# Substitutions in a minibinder against a Pleomorphomonadaceae response regulator

The target is a response regulator from Pleomorphomonadaceae, possibly one domain of it.

Target sequence: MAAVSYLALDGLRIGLVDDNAYSRRLVRAMLNGFGIRQIVEGATAQDGWDMVVRARPDILLLDWNLPDVDGVALLNRIRTHPSDEIATQYVVFLSAYSGQRQVLTAVRIGANDFIVKPVSPRLLYDRLKRLSTARIGYMRRDGRAVPVLPGQMQVRLPEPPAPARPAPPETGDITYL

Starting binder: DRQFSPDEPPFSLREFRIYIDENGNKRIKLVMLFGGEEYTVDLKNATFKEAYDALLKKIEEDIDQ

In silico complex, binder last:
Amino acid sequence: MAAVSYLALDGLRIGLVDDNAYSRRLVRAMLNGFGIRQIVEGATAQDGWDMVVRARPDILLLDWNLPDVDGVALLNRIRTHPSDEIATQYVVFLSAYSGQRQVLTAVRIGANDFIVKPVSPRLLYDRLKRLSTARIGYMRRDGRAVPVLPGQMQVRLPEPPAPARPAPPETGDITYL
Amino acid sequence: DRQFSPDEPPFSLREFRIYIDENGNKRIKLVMLFGGEEYTVDLKNATFKEAYDALLKKIEEDIDQ
Repeated sequence: MAAVSYLALDGLRIGLVDDNAYSRRLVRAMLNGFGIRQIVEGATAQDGWDMVVRARPDILLLDWNLPDVDGVALLNRIRTHPSDEIATQYVVFLSAYSGQRQVLTAVRIGANDFIVKPVSPRLLYDRLKRLSTARIGYMRRDGRAVPVLPGQMQVRLPEPPAPARPAPPETGDITYL
Repeated sequence: DRQFSPDEPPFSLREFRIYIDENGNKRIKLVMLFGGEEYTVDLKNATFKEAYDALLKKIEEDIDQ
């Protein structure tokens, strides 16, 4: 059977923010099944902020509803941060809500992905794998870092502008698959 | 309001290009899948903000129908 295998994700550090302990245990068990051992957990938006600043997870799995402020407020804080290291945190929403307006809100504030609960191990694996191997760029729009795919810019990415404009974290060629 | 399936990403940015067209004009093209439908803007002499806002507006208008 072909060398098609799940890439080992064991080098990833995952942040997981969800106030429901049962949901956290289920997601953690899935992550452990993928070989991921570096998991930082939180129950509140403040926990999520602290882990982004201090632990710097590779990917933050963020519940939409949180007890102190909602996940949208946390992501907005992240994306509008003046430090590019913080503003370009990879963030994936996990949400029981799947209305078009909620998803459009996630796009507008700059989420990298949106996963509708219930989450299966295969779904979660595929999304983490896709995100971990993707080359994600960011552009600032009104001070908000918004994820973009770097263009095939032998056709030219915009040159970094005056110092007041945040630069994309990285530019490079994209092969559209 | 249409519900999204867990089986697919509710949105995916498919393309982001900044390029010079055959007439020498700077263009920016964005393509996004949202809710299984493809949305495209390709604007002449536009900023990223203008292109991204136009893309989101197209999506929002479809939702509001």

Every structure and outcome here is a computed prediction, not a laboratory measurement.

## Step 1: R2K and I18E

Consider R2K with I18E in the binder. Do they raise, lower or preserve binding? They raise predicted binding greatly, and this design becomes the incumbent, the best so far.

Loop residue 2 loses its hydrogen bonds to target Q100. On the first strand, I18 lies against target M153, whereas E18 only grazes P169 and E170. These sparser contacts do not explain the gain, and neither substitution can be credited alone.

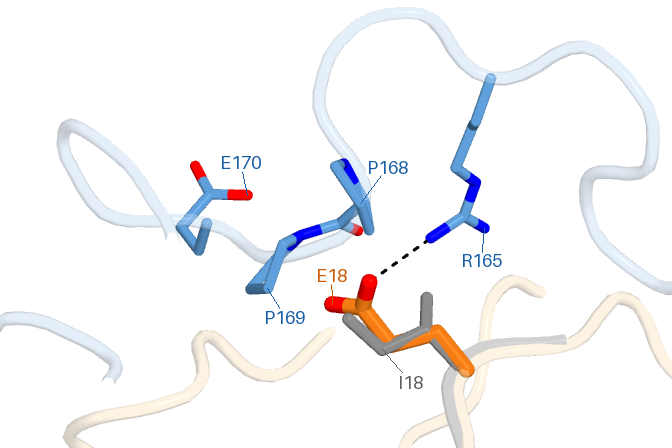
I18E near target P169 and E170, with the old binder overlaid on the new pose: old side chain gray, new orange, target residues blue. Here and below, any dashes link polar atoms that lie close in one sampled model; some don't hold up in repeat predictions, and the text doesn't count them.

## Step 2: Y52M and L56I

Does the Y52M/L56I variant gain or lose affinity? It loses a great deal in the prediction, so the incumbent stays.

In the helix, Y52 rests against target R141 and V146, but methionine finds no lasting contact. I56 keeps target R108 and adds L104, and the binder shifts position. Losing the broad aromatic ring may be the cost, though the two effects are not separated.

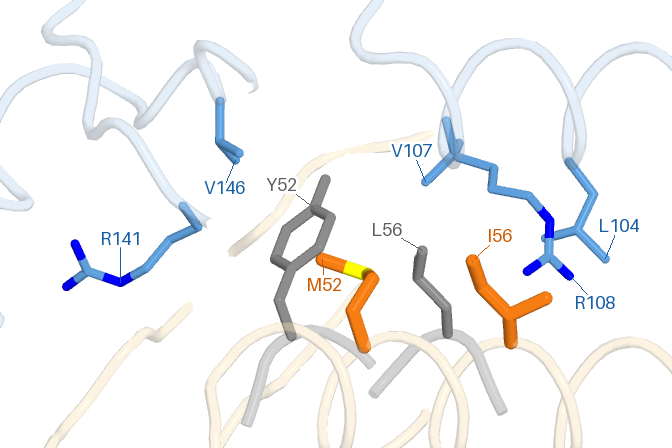
Y52M and L56I with target L104, V107, R108, R141 and V146.

## Step 3: K49R and I59L

For K49R with I59L, which way does binding move? Downward, by prediction, and both are dropped.

Both helix positions keep their partners: residue 49 still touches target R141 and forms a salt bridge with D142, and residue 59 still meets L104. The contacts leave the decline unexplained.

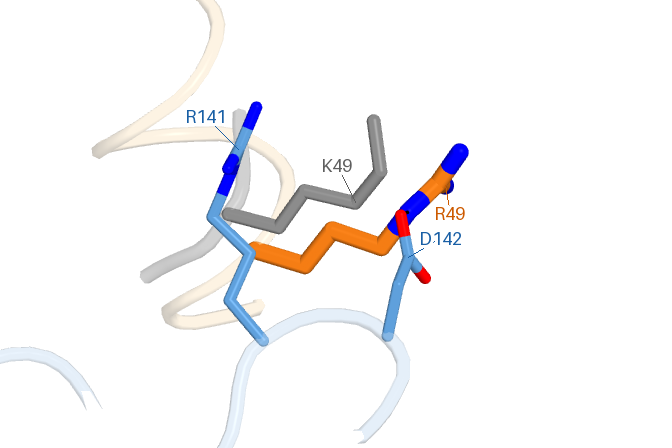
K49R beside target R141 and D142.

## Step 4: K26E

Consider K26E. Does it raise, lower or preserve binding? It roughly preserves predicted binding, and the incumbent stands.

Neither side chain at this second-strand position holds a contact with the target, which probably explains why reversing the charge matters little.

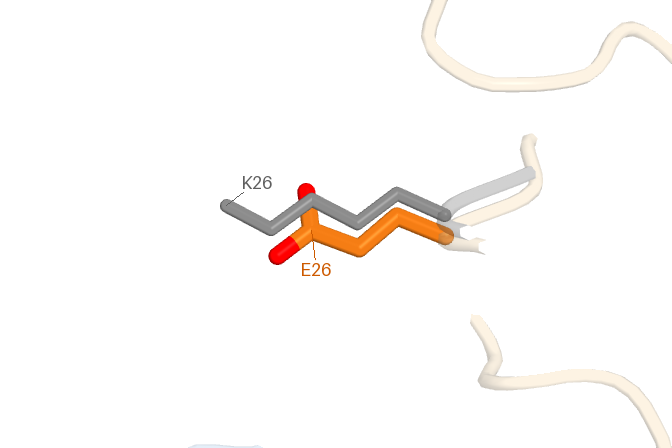
K26E, with no target residue close enough to draw.

## Step 5: K49R

Does K49R alone gain or lose affinity? It loses predicted affinity and is set aside.

Arginine keeps target R141 but here loses the salt bridge to D142. That bridge survives in step 3, which also declines, so its loss cannot be the whole explanation. Positive charge alone seems insufficient to replace lysine.

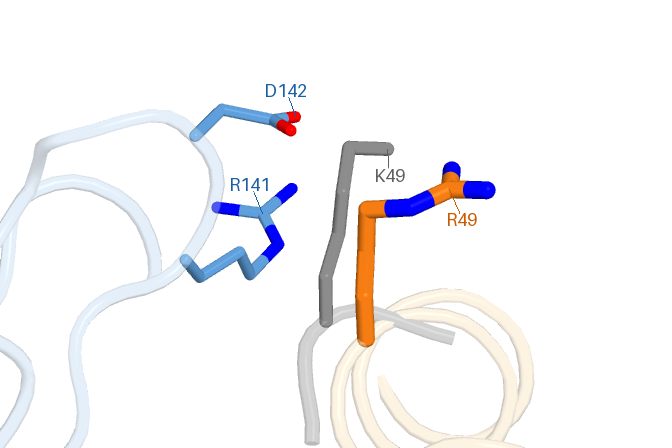
K49R with target R141 and D142.

## Step 6: F16L and K49E

For F16L with K49E, in which direction does binding change? Modelled binding deteriorates, so the incumbent remains.

On the first strand, F16 spans target M139 and V148, while the smaller leucine reaches only V148. E49 gives up the salt bridge to target D142, whose charge it now shares. Either loss could contribute.

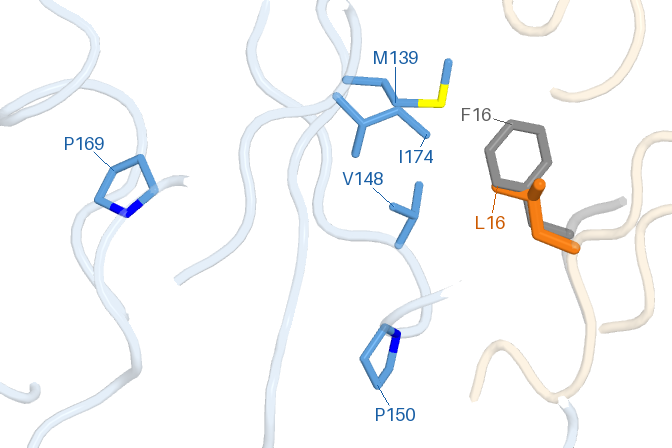
F16L near target M139, V148 and P150.

## Step 7: P9E and F16L

Consider P9E with F16L. Is binding raised, lowered or preserved? It is about preserved in the prediction, and neither substitution is kept.

L16 again misses target M139. In the loop, E9 retains proline's contact with target R127 and adds a salt bridge to R130, but sits near the like-charged D113. Gains and losses may cancel.

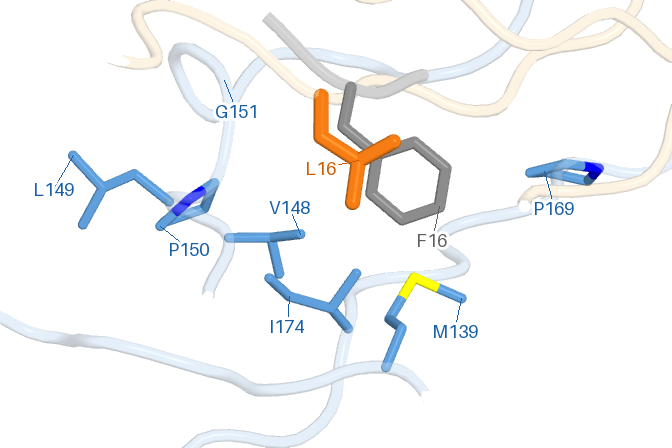
F16L with target M139, V148 and L149.

## Step 8: F4M

Does F4M gain or lose affinity? Neither: predicted affinity barely changes, and the incumbent stays.

Loop residue F4 touches target S98, Q100 and V103. Methionine keeps the latter two and hydrogen-bonds to S98 through the backbone, so the ring appears dispensable.

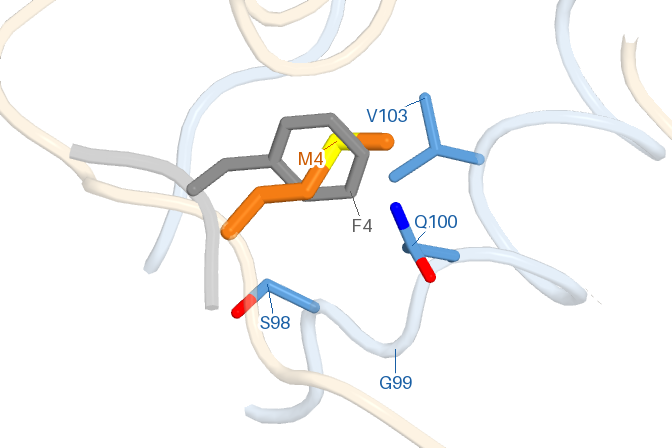
F4M beside target S98, G99, Q100 and V103.

## Step 9: F34L

For F34L, which way does binding go? Predicted binding falls, so F34 is retained.

From the second strand, phenylalanine covers Q100, V103, L104 and V107 on a target helix. Leucine reaches only V103 and L104, and the pose moves. This largely hydrophobic patch seems to need the bigger side chain.

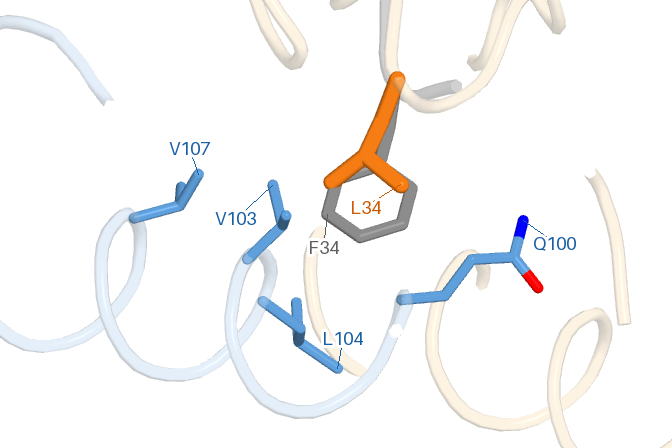
F34L against target Q100, V103, L104 and V107.

## Step 10: Y19R

Consider Y19R. Does it raise, lower or preserve binding? It leaves computed binding about the same and is not adopted.

Neither residue at this first-strand position engages the target steadily. The neighboring binder residue E18 gains a salt bridge to target R156, without evident benefit.

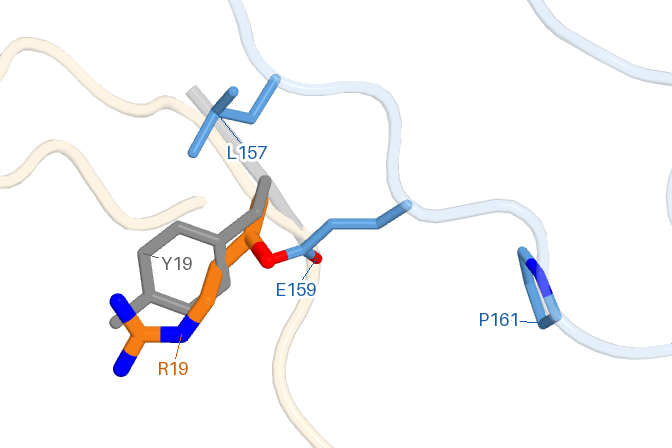
Y19R near target L157, E159 and P161.

## Step 11: E18V

Does E18V gain or lose affinity? It suffers a large predicted loss, so E18 stays.

Glutamate only brushes target P169 and E170, and valine only brushes V155, so direct contacts cannot account for the drop. Together with step 1, this suggests that position 18 prefers a charged side chain to a branched hydrophobic one.

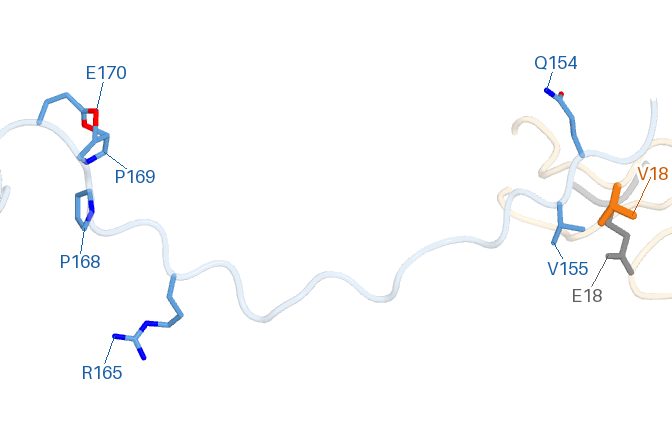
E18V among target V155, R165, P169 and E170.

## Step 12: D53S

For D53S, what is the direction of any change? Downward: expected binding weakens, and the incumbent holds.

Helix residue D53 forms a salt bridge with target R141. Serine offers only a neutral hydrogen bond, probably a poorer match for arginine's positive charge.

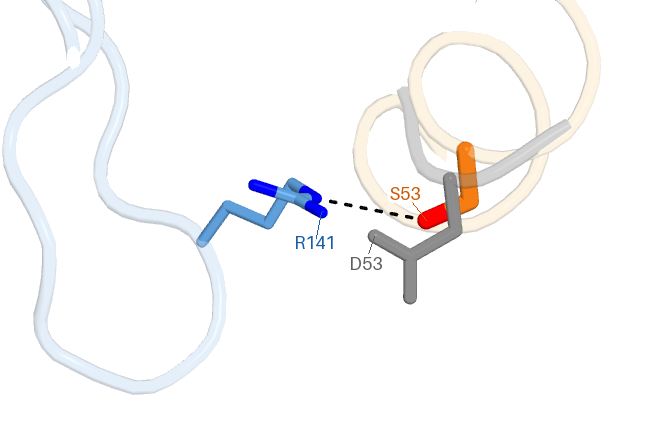
D53S beside target R141.

## Step 13: K49E and Y52M

Consider K49E with Y52M. Do they raise, lower or preserve binding? They lower predicted binding sharply and are discarded.

E49 loses target D142, while M52 loses V146 and hardly reaches R141. Both large declines involving Y52M point to a role for the tyrosine, but each includes a second substitution.

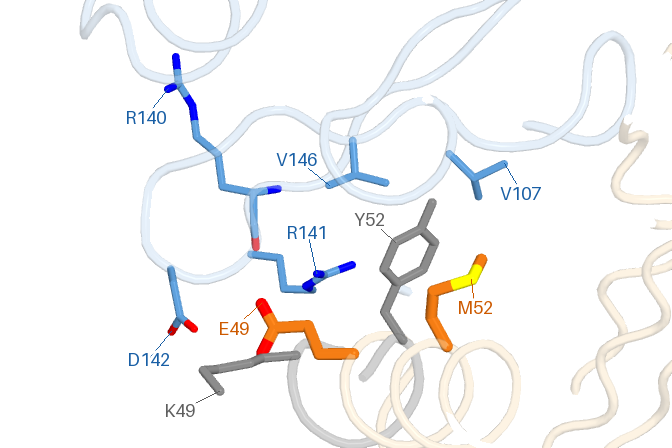
K49E and Y52M near target R141, D142 and V146.

## Step 14: F4A

Does F4A gain or lose affinity? Neither, to any clear degree in the prediction, and the incumbent is unchanged.

Alanine gives up the contacts with target S98, Q100 and V103. As step 8 suggests, a side chain can touch the target yet contribute little.

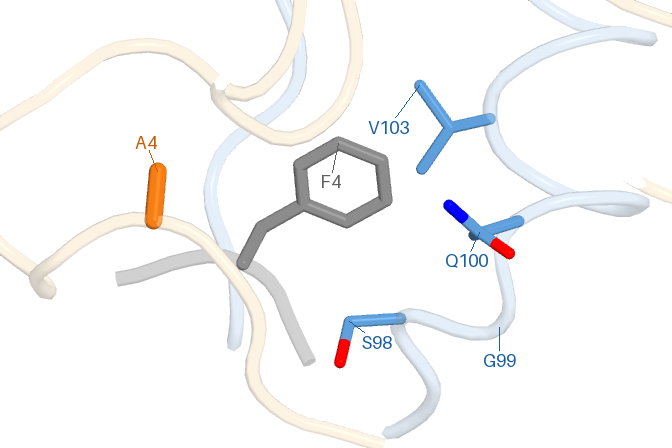
F4A near target S98, Q100 and V103.

## Step 15: P9K

For P9K, which way does binding move? Upward: predicted binding improves, and this variant becomes the incumbent.

Lysine keeps the contact with target R127, despite their like charges, and adds a salt bridge to D113. That pairing plausibly helps, since glutamate in step 7 meets D113 with the same charge. Binder D1 also regains contact with target G99 and Q100, though similar gains bring no improvement in step 8.

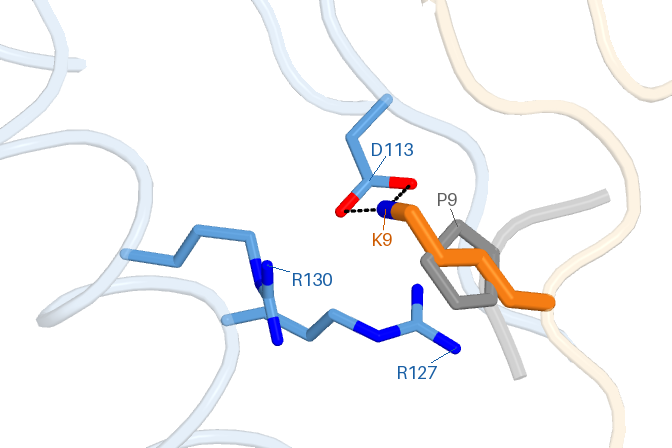
P9K with target D113, R127 and R130.

## Step 16: F16L

Consider F16L alone. Does it raise, lower or preserve binding? It lowers predicted binding, so the P9K incumbent stays.

F16 now touches target M139, V148 and M153, while leucine keeps only V148. Reduced hydrophobic coverage is the likely cost, one that P9E may offset in step 7.

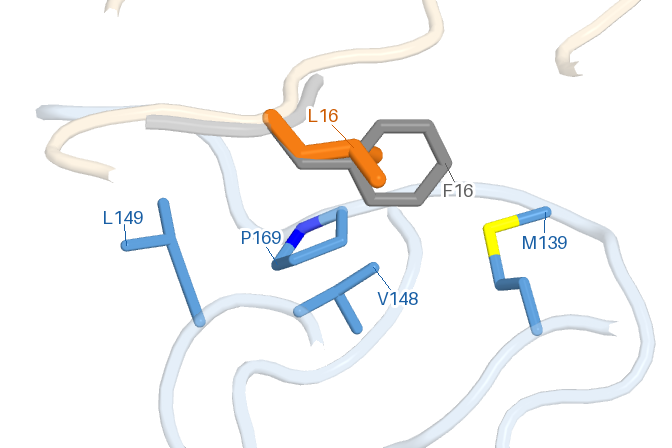
F16L near target M139 and V148, with the old binder overlaid on the new pose.

## Step 17: F11I

Does F11I gain or lose affinity? It loses affinity in the model, and F11 is kept.

On the first strand, F11 reaches target V103, V107, A111, N112, D113 and F114. Isoleucine loses A111, N112 and D113, suggesting that the ring's reach matters as well as its hydrophobicity.

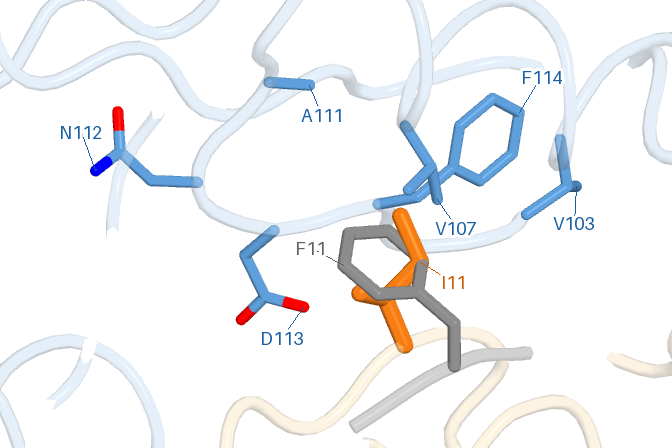
F11I with target V103, V107, A111, N112, D113 and F114.

## The design with R2K, P9K and I18E

The best design comes from step 15. It is predicted to bind far better than the start, and its interface is modelled with confidence.

Final binder: DKQFSPDEKPFSLREFREYIDENGNKRIKLVMLFGGEEYTVDLKNATFKEAYDALLKKIEEDIDQ

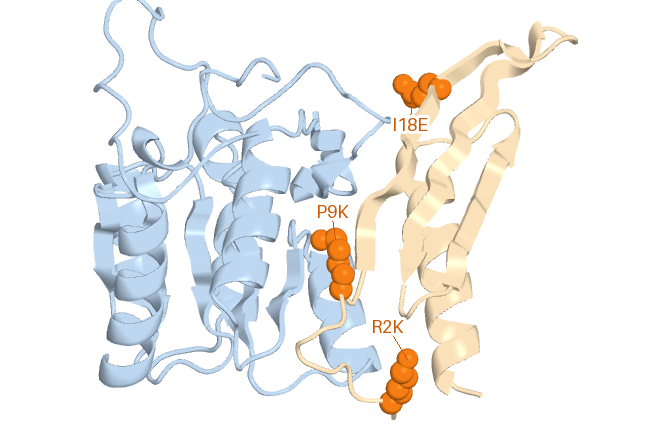
The final complex, with the target pale blue, the binder pale orange and side chains that differ from the start as orange spheres.

## What this target wants

The predictions favor large aromatic side chains on the target's hydrophobic patches: binder F11 and F34 around target V103 and V107, and binder F16 against target M139 and V148. Binder Y52, beside target R141 and V146, probably belongs in this group, though it is never changed alone.

They also favor specific charge pairs: binder K9 with target D113, binder K49 with target D142, and binder D53 with target R141. Glutamate is preferred at binder position 18, for reasons the contacts do not reveal.

Binder positions 4, 19 and 26 tolerate the substitutions tried. The predictions argue against shrinking the aromatics at 11, 16, 34 and probably 52, neutralizing D53, placing valine at 18, or replacing K49, even with arginine.